An antibody at this site must grip two kinds of surface at once: strands that expose hydrophobic and aromatic side chains, and glycine-rich loops that present acidic groups and bare backbone. The target is an alphaproteobacterial spike base protein of the RCAP_Rcc01079 family, or possibly one domain of it. All structures and effects described here are computed, and none has been confirmed by experiment.

Target sequence: MKDKAIHISRHNGSPGENLWPITPSDDADLAFVTRGLYVGGDGDLMVIPWNGGELGDPVPIVGVLAGSLLPFRVARVLATGTTATNIVGID

Starting antibody Fv: VH: EVKLEESGGGLVQPGGSMKLSCAASGFDFSKHFMDWVRQSPEKGLEWVAEILTKLRNYATNYAESVKGRFTISRDDSRSVVYLQMNNLKPEDTGIYYCTGQSFNYWGQGTTLTVSS VL: DIVLTQSPASLAVSLGQRATISCRASESITREAISFLNWFQQKAGQPPKFLIYAASFLQSGVPARFSGSGSGTDFSLIIHPVEEDDTAVYFCQQVYSLPPTFGGGTKLEIK

Predicted complex (target, then binder):
Amino acid sequence: MKDKAIHISRHNGSPGENLWPITPSDDADLAFVTRGLYVGGDGDLMVIPWNGGELGDPVPIVGVLAGSLLPFRVARVLATGTTATNIVGID
Amino acid sequence: EVKLEESGGGLVQPGGSMKLSCAASGFDFSKHFMDWVRQSPEKGLEWVAEILTKLRNYATNYAESVKGRFTISRDDSRSVVYLQMNNLKPEDTGIYYCTGQSFNYWGQGTTLTVSS
Amino acid sequence: DIVLTQSPASLAVSLGQRATISCRASESITREAISFLNWFQQKAGQPPKFLIYAASFLQSGVPARFSGSGSGTDFSLIIHPVEEDDTAVYFCQQVYSLPPTFGGGTKLEIK
């Protein structure tokens, strides 16, 4: 599995300044592990959290409010189970 | 394909009442917030009301200009959102749009005219 | 309520050129590097169409000739190159706080 620790250590203790759009995918990890997620369109997220060296099991986050800033370390946002839209990764 | 169809608009006298309906299809209606937005030449686009999901206890919020007079509701089994409008004023005249998932989906609108 | 002031109210731009539309918020609508500003396009006789979220991110299916920028209180929508199909009224919207509010609109005509 991909190890994103070097990107995380570069950004630990700093304000989040890198933003990129997230297209949910069942087949691909994010390019970088997030420090947070912005969700502009309400709905559910299905995510794979990052746990320091391995991808975890899929975890649903249900009923996310529009305009939410979620402080999660996420390695993948799955297309299956995600109905939220306008998702921006923060690292 | 997502589809929102508003109905129930028309001409009404000041002080009157009207109920708008919006039939939704093509998305998981019960999982998403729904809003009403109106448009007039004088005020432009104006948010009116929102209703959240069952998971959020169907919580509602209203624009101050309509609070106490308008009631938003939804029927998840029929995929319909409603706007009950009471004590209508000329200022309420406009095109009323049903919108879903935080303004991602819009209907074509239904026109309300409040006039003597 | 957060007031959004758009300028200009209207503009005419030659085909293939750049259109720039400004939106100014009465207070900052940026938090943790996210700007809570959306852009919509409304063609005559149609409902608004969602173009841009979080100030600079394109909605799915929106052509790359649309771009957004800004933070804090000052935001811009840029259309380059402008095409015939871009004749519309453009609205900014803040979703930072309730009630969500819209700008007054900017009418774009293509010459």

Numbering is sequential along each chain. Each variant is compared with the parent sequence, the best design up to that point.

## Heavy-chain Arg56→Ala

In silico, the Arg56→Ala variant's affinity declines. In the parent sequence, this CDR-H2 arginine hydrogen-bonds to the backbone of target Gly63 and lies against Leu65. Alanine has neither the reach nor the donor groups for this, a plausible cause, although the variant yields no reliable bound structure to inspect. Arg56 stays.

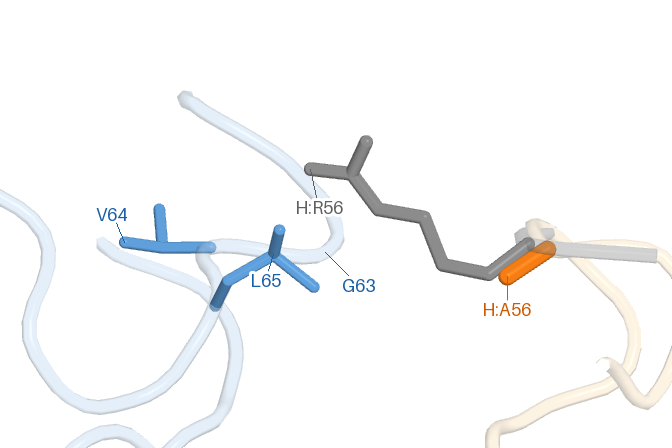
Heavy-chain Arg56→Ala near target Gly63, Val64 and Leu65, with the old side chain gray, the new one orange and target residues blue. The close-ups each come from a single predicted structure, whose polar contacts are dashed; the discussion ignores those that don't recur across predictions.

## Heavy-chain Phe33→Leu + light-chain Phe57→Tyr

This variant is predicted to bind about as well as the parent sequence. In CDR-H1, Leu33 keeps the backbone hydrogen bond and packing with target Asp42 but loses Leu65, while heavy-chain His32 gains packing against Asp42. In CDR-L2, Tyr57 still covers target Trp20, Pro21 and Val88 but loses Leu19. The pair is tolerated but not adopted.

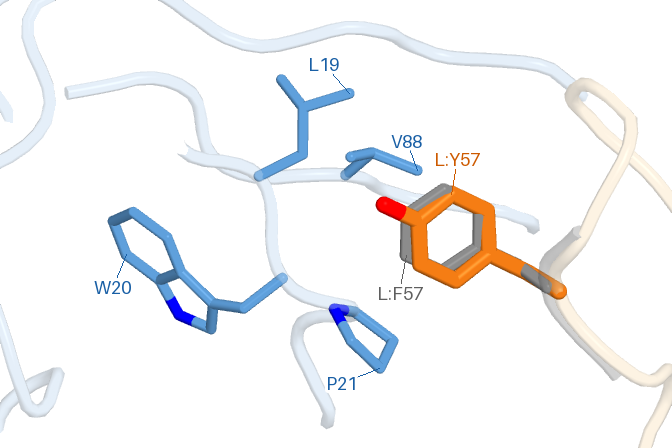
Light-chain Phe57→Tyr beside target Leu19, Trp20, Pro21 and Val88.

## Heavy-chain Phe33→Tyr + light-chain Phe36→Tyr

The predicted binding outlook for this pair is positive. Tyr33 repeats the phenylalanine's contacts. In CDR-L1, Tyr36 stays against target Tyr38 and Gly67, trading contact with Leu69 for a hydrogen bond to the Gly67 backbone; light-chain Ala54 also loses touch with Tyr38. The new bond may help, but neither substitution is tested alone. Both enter the parent sequence.

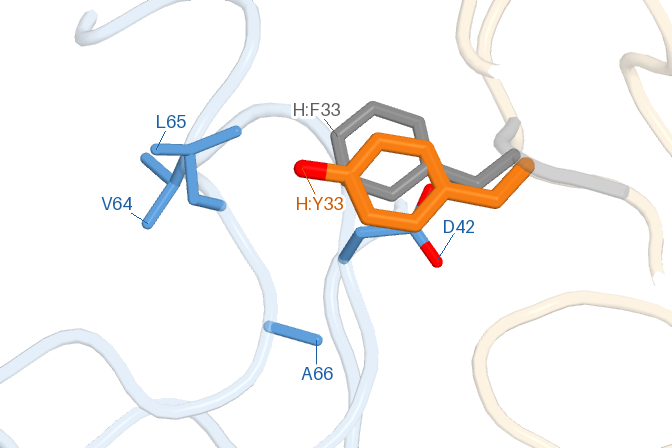
Heavy-chain Phe33→Tyr near target Asp42, Val64, Leu65 and Ala66.

## Light-chain Phe57→Ile

Phe57→Ile appears to impair predicted binding severely. The phenyl ring spans target Leu19, Trp20, Pro21 and Val88, whereas the isoleucine variant cannot be placed on the target with confidence. Since tyrosine is tolerated in the earlier pair, this patch probably needs a broad, flat ring more than hydrophobicity alone. Phe57 is retained.

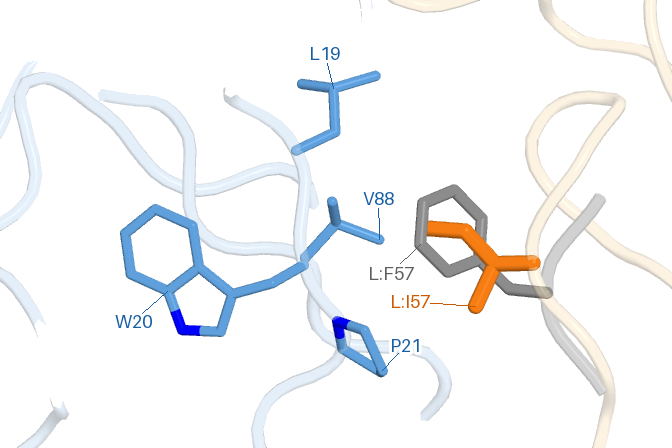
Light-chain Phe57→Ile beside target Leu19, Trp20, Pro21 and Val88.

## Heavy-chain Tyr33→Lys

With Tyr33→Lys, the modelled association seems to improve. Lysine keeps the backbone hydrogen bond and packing with target Asp42 but gives up Leu65, and heavy-chain His32 loses a hydrogen bond to Asp42. These losses do not explain a gain. A positive charge near the acidic loop may be favorable, though no salt bridge appears. Lys33 is carried forward.

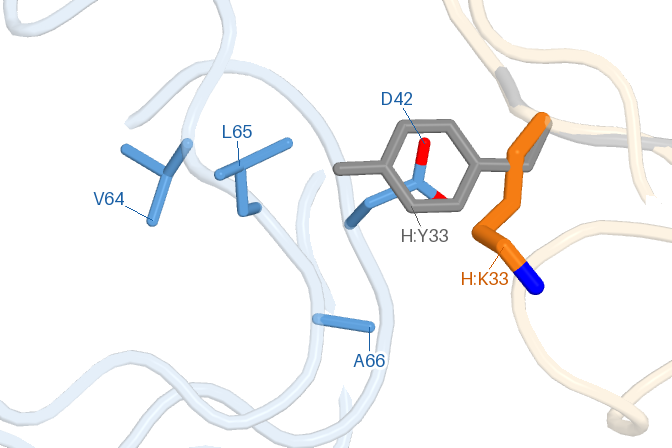
Heavy-chain Tyr33→Lys near target Asp42, Val64, Leu65 and Ala66.

## Heavy-chain Lys31→Tyr + Gln101→Leu

In silico, this variant's affinity falls far below that of the parent sequence. Lys31 in CDR-H1 forms a salt bridge with target Asp44, while Tyr31 only grazes that loop. Gln101 in CDR-H3 rests on target Gly41 and hydrogen-bonds to the Asp42 and Thr83 backbones, while Leu101 merely brushes Thr85. Both remove polar anchors, so the cost cannot be divided between them. Neither is kept.

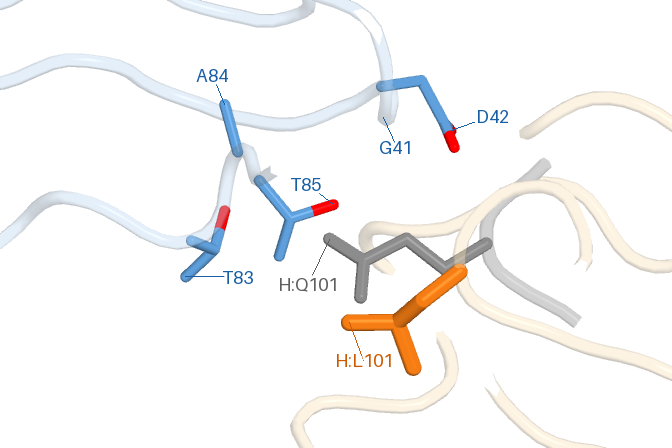
Heavy-chain Gln101→Leu near target Gly41, Asp42, Thr83, Ala84 and Thr85.

## Heavy-chain Leu52→Lys + light-chain Phe57→Val

This variant behaves as a weaker binder in the prediction. In CDR-H2, Lys52 settles against target Leu65, which leucine hardly reaches, but Val57 retains only Pro21 from the ring's patch. Heavy-chain Gln101 also loses its hold on target Gly41, Asp42 and Thr83, although heavy-chain Ser102 gains a bond to the Asp42 backbone. Loss of the ring is a likely contributor, given the isoleucine result. The pair is dropped.

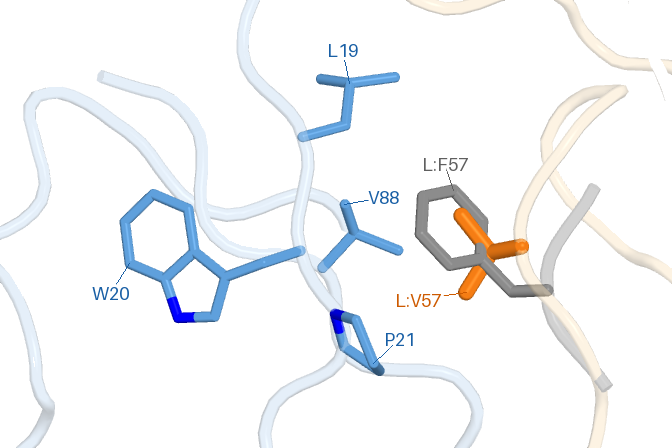
Light-chain Phe57→Val beside target Leu19, Trp20, Pro21 and Val88.

## Heavy-chain Leu52→Phe

The predicted outlook for Leu52→Phe is neutral. The ring turns a glancing contact with target Leu65 into real packing, and contact with target Asp42 shifts from heavy-chain Lys33 to Gln101. Covering more of Leu65 seems to bring no net benefit, and Leu52 remains.

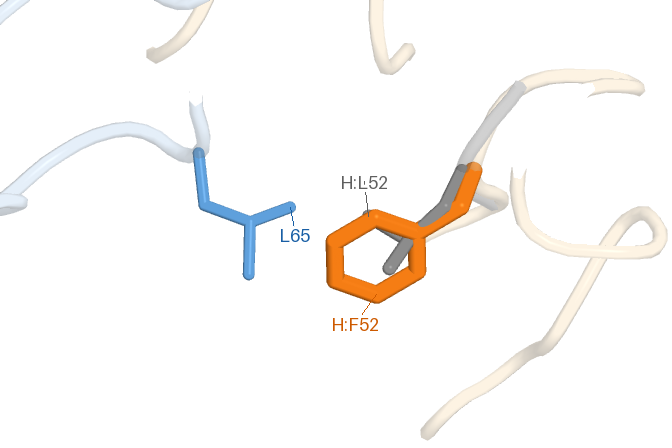
Heavy-chain Leu52→Phe beside target Leu65.

## Heavy-chain Lys31→Arg + Asn104→Ile

Together, these substitutions appear to leave predicted binding about the same. Arg31 preserves the salt bridge with target Asp44. In CDR-H3, Ile104 forfeits the asparagine's hydrogen bonds to target Thr85 and Asn86, but heavy-chain Gln101 picks up a bond to Thr85 and packing against Asp42, which may compensate. The parent sequence stands.

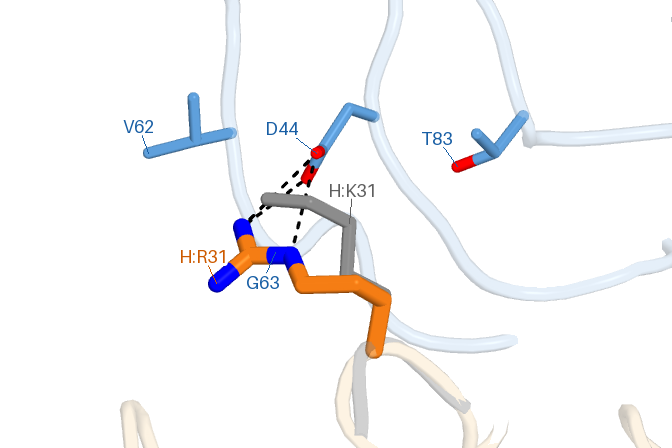
Heavy-chain Lys31→Arg near target Asp44, Val62, Gly63 and Thr83.

## Heavy-chain Gln101→Lys + light-chain Tyr36→Trp

With this pair, the modelled association seems to deteriorate. Lys101 keeps the bond to the target Thr83 backbone but loses Gly41 and the Asp42 backbone, which heavy-chain Ser102 now engages. Trp36 preserves the tyrosine's contacts and reaches target Leu69, while light-chain Ile34 loses that residue. Glutamine's amide may fit the loop backbone better than an amine does, but tryptophan could also be responsible. Neither is adopted.

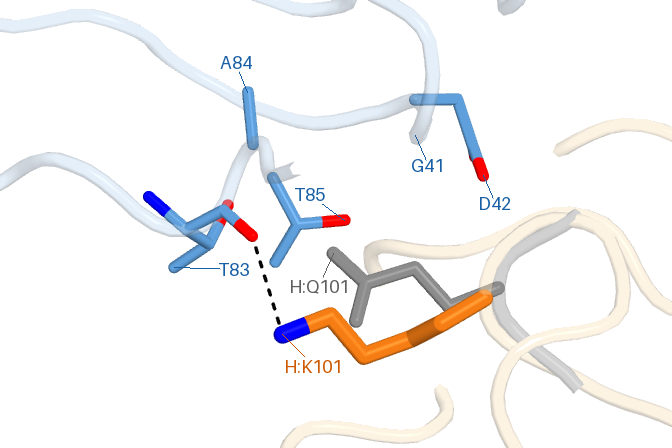
Heavy-chain Gln101→Lys near target Gly41, Asp42, Thr83, Ala84 and Thr85.

## Light-chain Ile34→Thr

In silico, Ile34→Thr lowers affinity. This CDR-L1 isoleucine sits among target Leu19, Tyr38, Leu69, Val88 and Ile90, and threonine keeps only Tyr38. A smaller, polar side chain probably leaves this hydrophobic surface poorly covered. Ile34 stays.

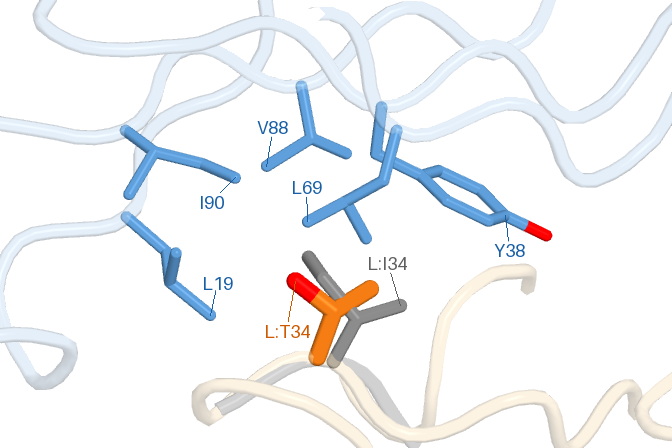
Light-chain Ile34→Thr among target Leu19, Tyr38, Leu69, Val88 and Ile90.

## Light-chain Tyr36→Lys

Variant Tyr36→Lys is predicted to match the parent sequence. Lysine gives up packing against target Gly67 but still lies along Tyr38 and bonds to the Gly67 backbone, while light-chain Arg31 gains contact with Leu69. A ring thus seems optional if the side chain can reach that backbone with a donor. Tyr36 is retained.

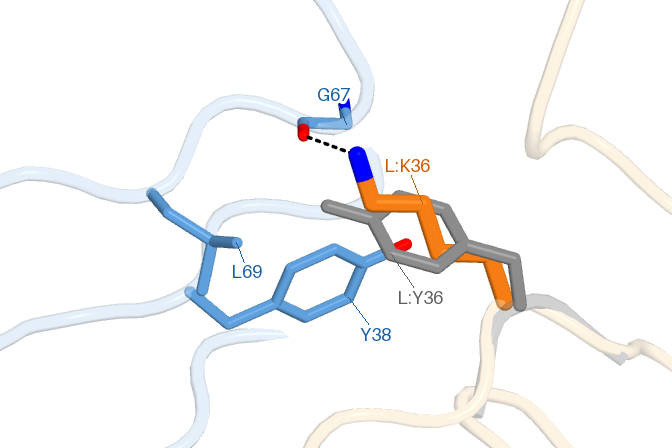
Light-chain Tyr36→Lys near target Tyr38, Gly67 and Leu69.

## Light-chain Thr30→Asn

The predicted outlook for Thr30→Asn is positive. Neither residue makes a lasting target contact from this CDR-L1 position, and the only gain is heavy-chain His32 packing against target Asp42. An effect on loop shape is possible, but the contacts offer no clear explanation. Asn30 joins the parent sequence.

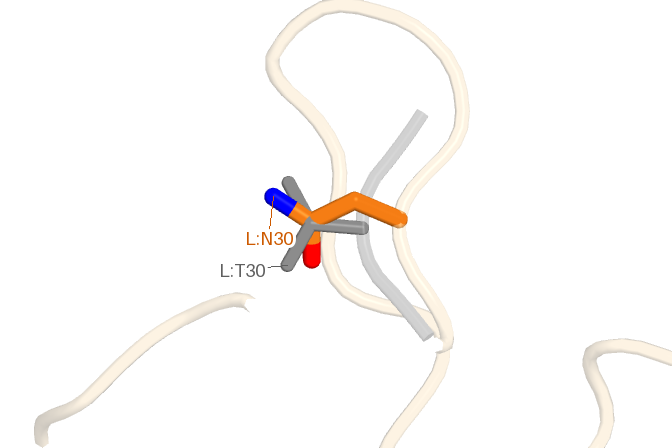
Light-chain Thr30→Asn, with no target residue close enough to be drawn.

## Heavy-chain Leu52→Trp

Leu52→Trp appears to impair predicted binding. Tryptophan makes fuller contact with target Leu65 than leucine does, but heavy-chain His32 and Lys33 both lose their packing against target Asp42. As phenylalanine is neutral here, the larger indole may be enough to disturb neighboring CDR-H1. Leu52 is kept.

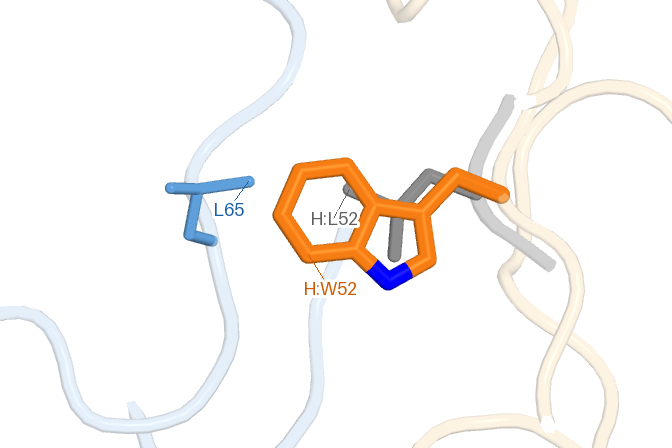
Heavy-chain Leu52→Trp beside target Leu65.

## Light-chain Ile34→Met

With Ile34→Met, the modelled association seems to hold. Methionine covers target Leu19, Tyr38, Leu69 and Ile90, plus Val88, which isoleucine misses in the current parent sequence; heavy-chain His32 loses packing against target Asp42. Set beside threonine, this suggests that nonpolar bulk matters more than exact shape. Ile34 remains.

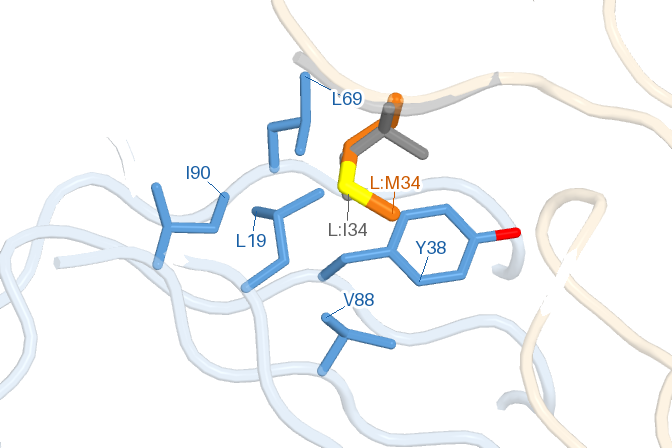
Light-chain Ile34→Met among target Leu19, Tyr38, Leu69, Val88 and Ile90.

## Light-chain Tyr53→Ile

In silico, the Tyr53→Ile variant loses affinity. This framework tyrosine lies across target Asn86 and Val88, but isoleucine reaches only Asn86. Heavy-chain contacts also rearrange: His32 and Gln101 lose contacts with the target's Gly41–Asp42 loop, Ser102 gains some, and Asn104 bonds to Asn86. The ring may both cover Val88 and help seat the Fv, and it stays.

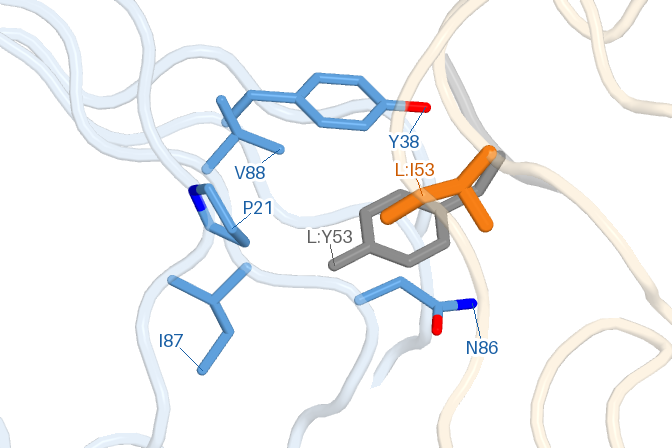
Light-chain Tyr53→Ile near target Pro21, Tyr38, Asn86, Ile87 and Val88.

## Heavy-chain Leu55→Phe + Ser102→Ala

This variant behaves as an improved binder in the prediction. In CDR-H2, Phe55 extends the leucine's contact with target Val62 to Gly63. In CDR-H3, Ala102 gives up a hydrogen bond to target Asp42 and only skims the surface, while heavy-chain Gln101 and Asn104 gain bonds to target Thr85 and Asn86, respectively. Broader packing or a resettled CDR-H3 could account for the gain. Both substitutions are carried forward.

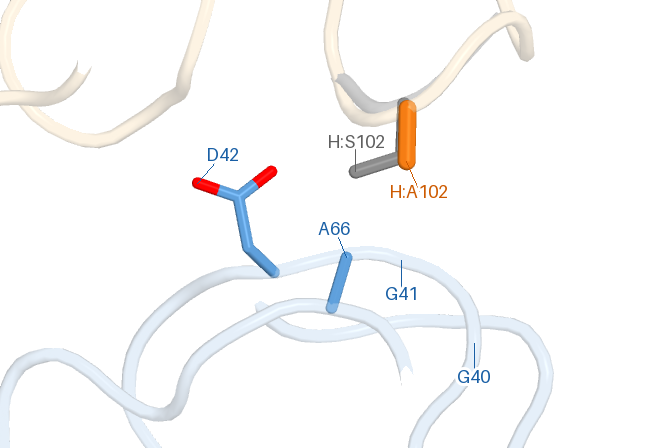
Heavy-chain Ser102→Ala near target Gly40, Gly41, Asp42 and Ala66.

## The resulting design

The best design combines heavy-chain Phe33→Lys + Leu55→Phe + Ser102→Ala with light-chain Thr30→Asn + Phe36→Tyr. It is predicted to bind far better than the starting antibody, and its interface is modelled with confidence.

Final sequence: VH: EVKLEESGGGLVQPGGSMKLSCAASGFDFSKHKMDWVRQSPEKGLEWVAEILTKFRNYATNYAESVKGRFTISRDDSRSVVYLQMNNLKPEDTGIYYCTGQAFNYWGQGTTLTVSS VL: DIVLTQSPASLAVSLGQRATISCRASESINREAISYLNWFQQKAGQPPKFLIYAASFLQSGVPARFSGSGSGTDFSLIIHPVEEDDTAVYFCQQVYSLPPTFGGGTKLEIK

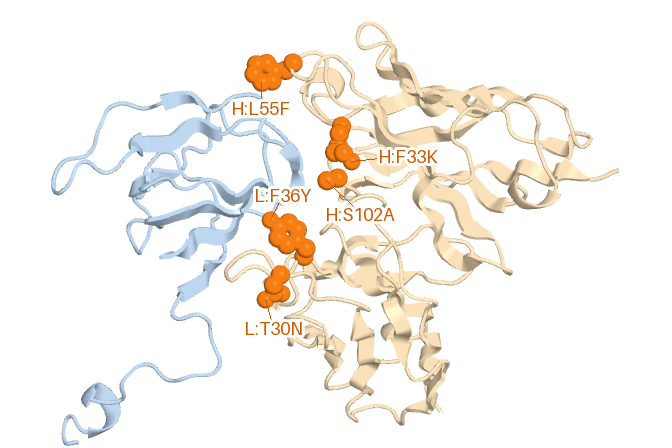
The final complex, with the target pale blue, the binder pale orange and side chains that differ from the start shown as orange spheres.

## What the predictions favor

On the target's hydrophobic strands, the predictions favor broad coverage from the light chain. That means an aromatic ring at light-chain 57 over target Leu19, Trp20, Pro21 and Val88, tyrosine at light-chain 53 over Asn86 and Val88, and isoleucine or methionine at light-chain 34 against the Tyr38 patch. Light-chain 36 suits a donor that reaches the target Gly67 backbone, such as tyrosine or lysine. Asparagine is preferred at light-chain 30 for reasons that remain unclear.

On the target's loops, they favor positive charge and backbone recognition from the heavy chain: lysine at 33 beside target Asp42, and arginine at 56 reaching Gly63. Evidence from paired substitutions also supports a basic residue at heavy-chain 31 for target Asp44, glutamine at heavy-chain 101 for the Asp42 and Thr83 backbones, and heavy-chain Phe55 together with Ala102.

The changes to avoid are branched aliphatic residues at light-chain 53 or 57, a small polar residue at light-chain 34, truncation of heavy-chain Arg56, tryptophan at heavy-chain 52, and removing the polar anchors at heavy-chain 31 and 101 together. Extra contact alone is a poor guide, since no variant that adds packing against target Leu65 improves predicted binding.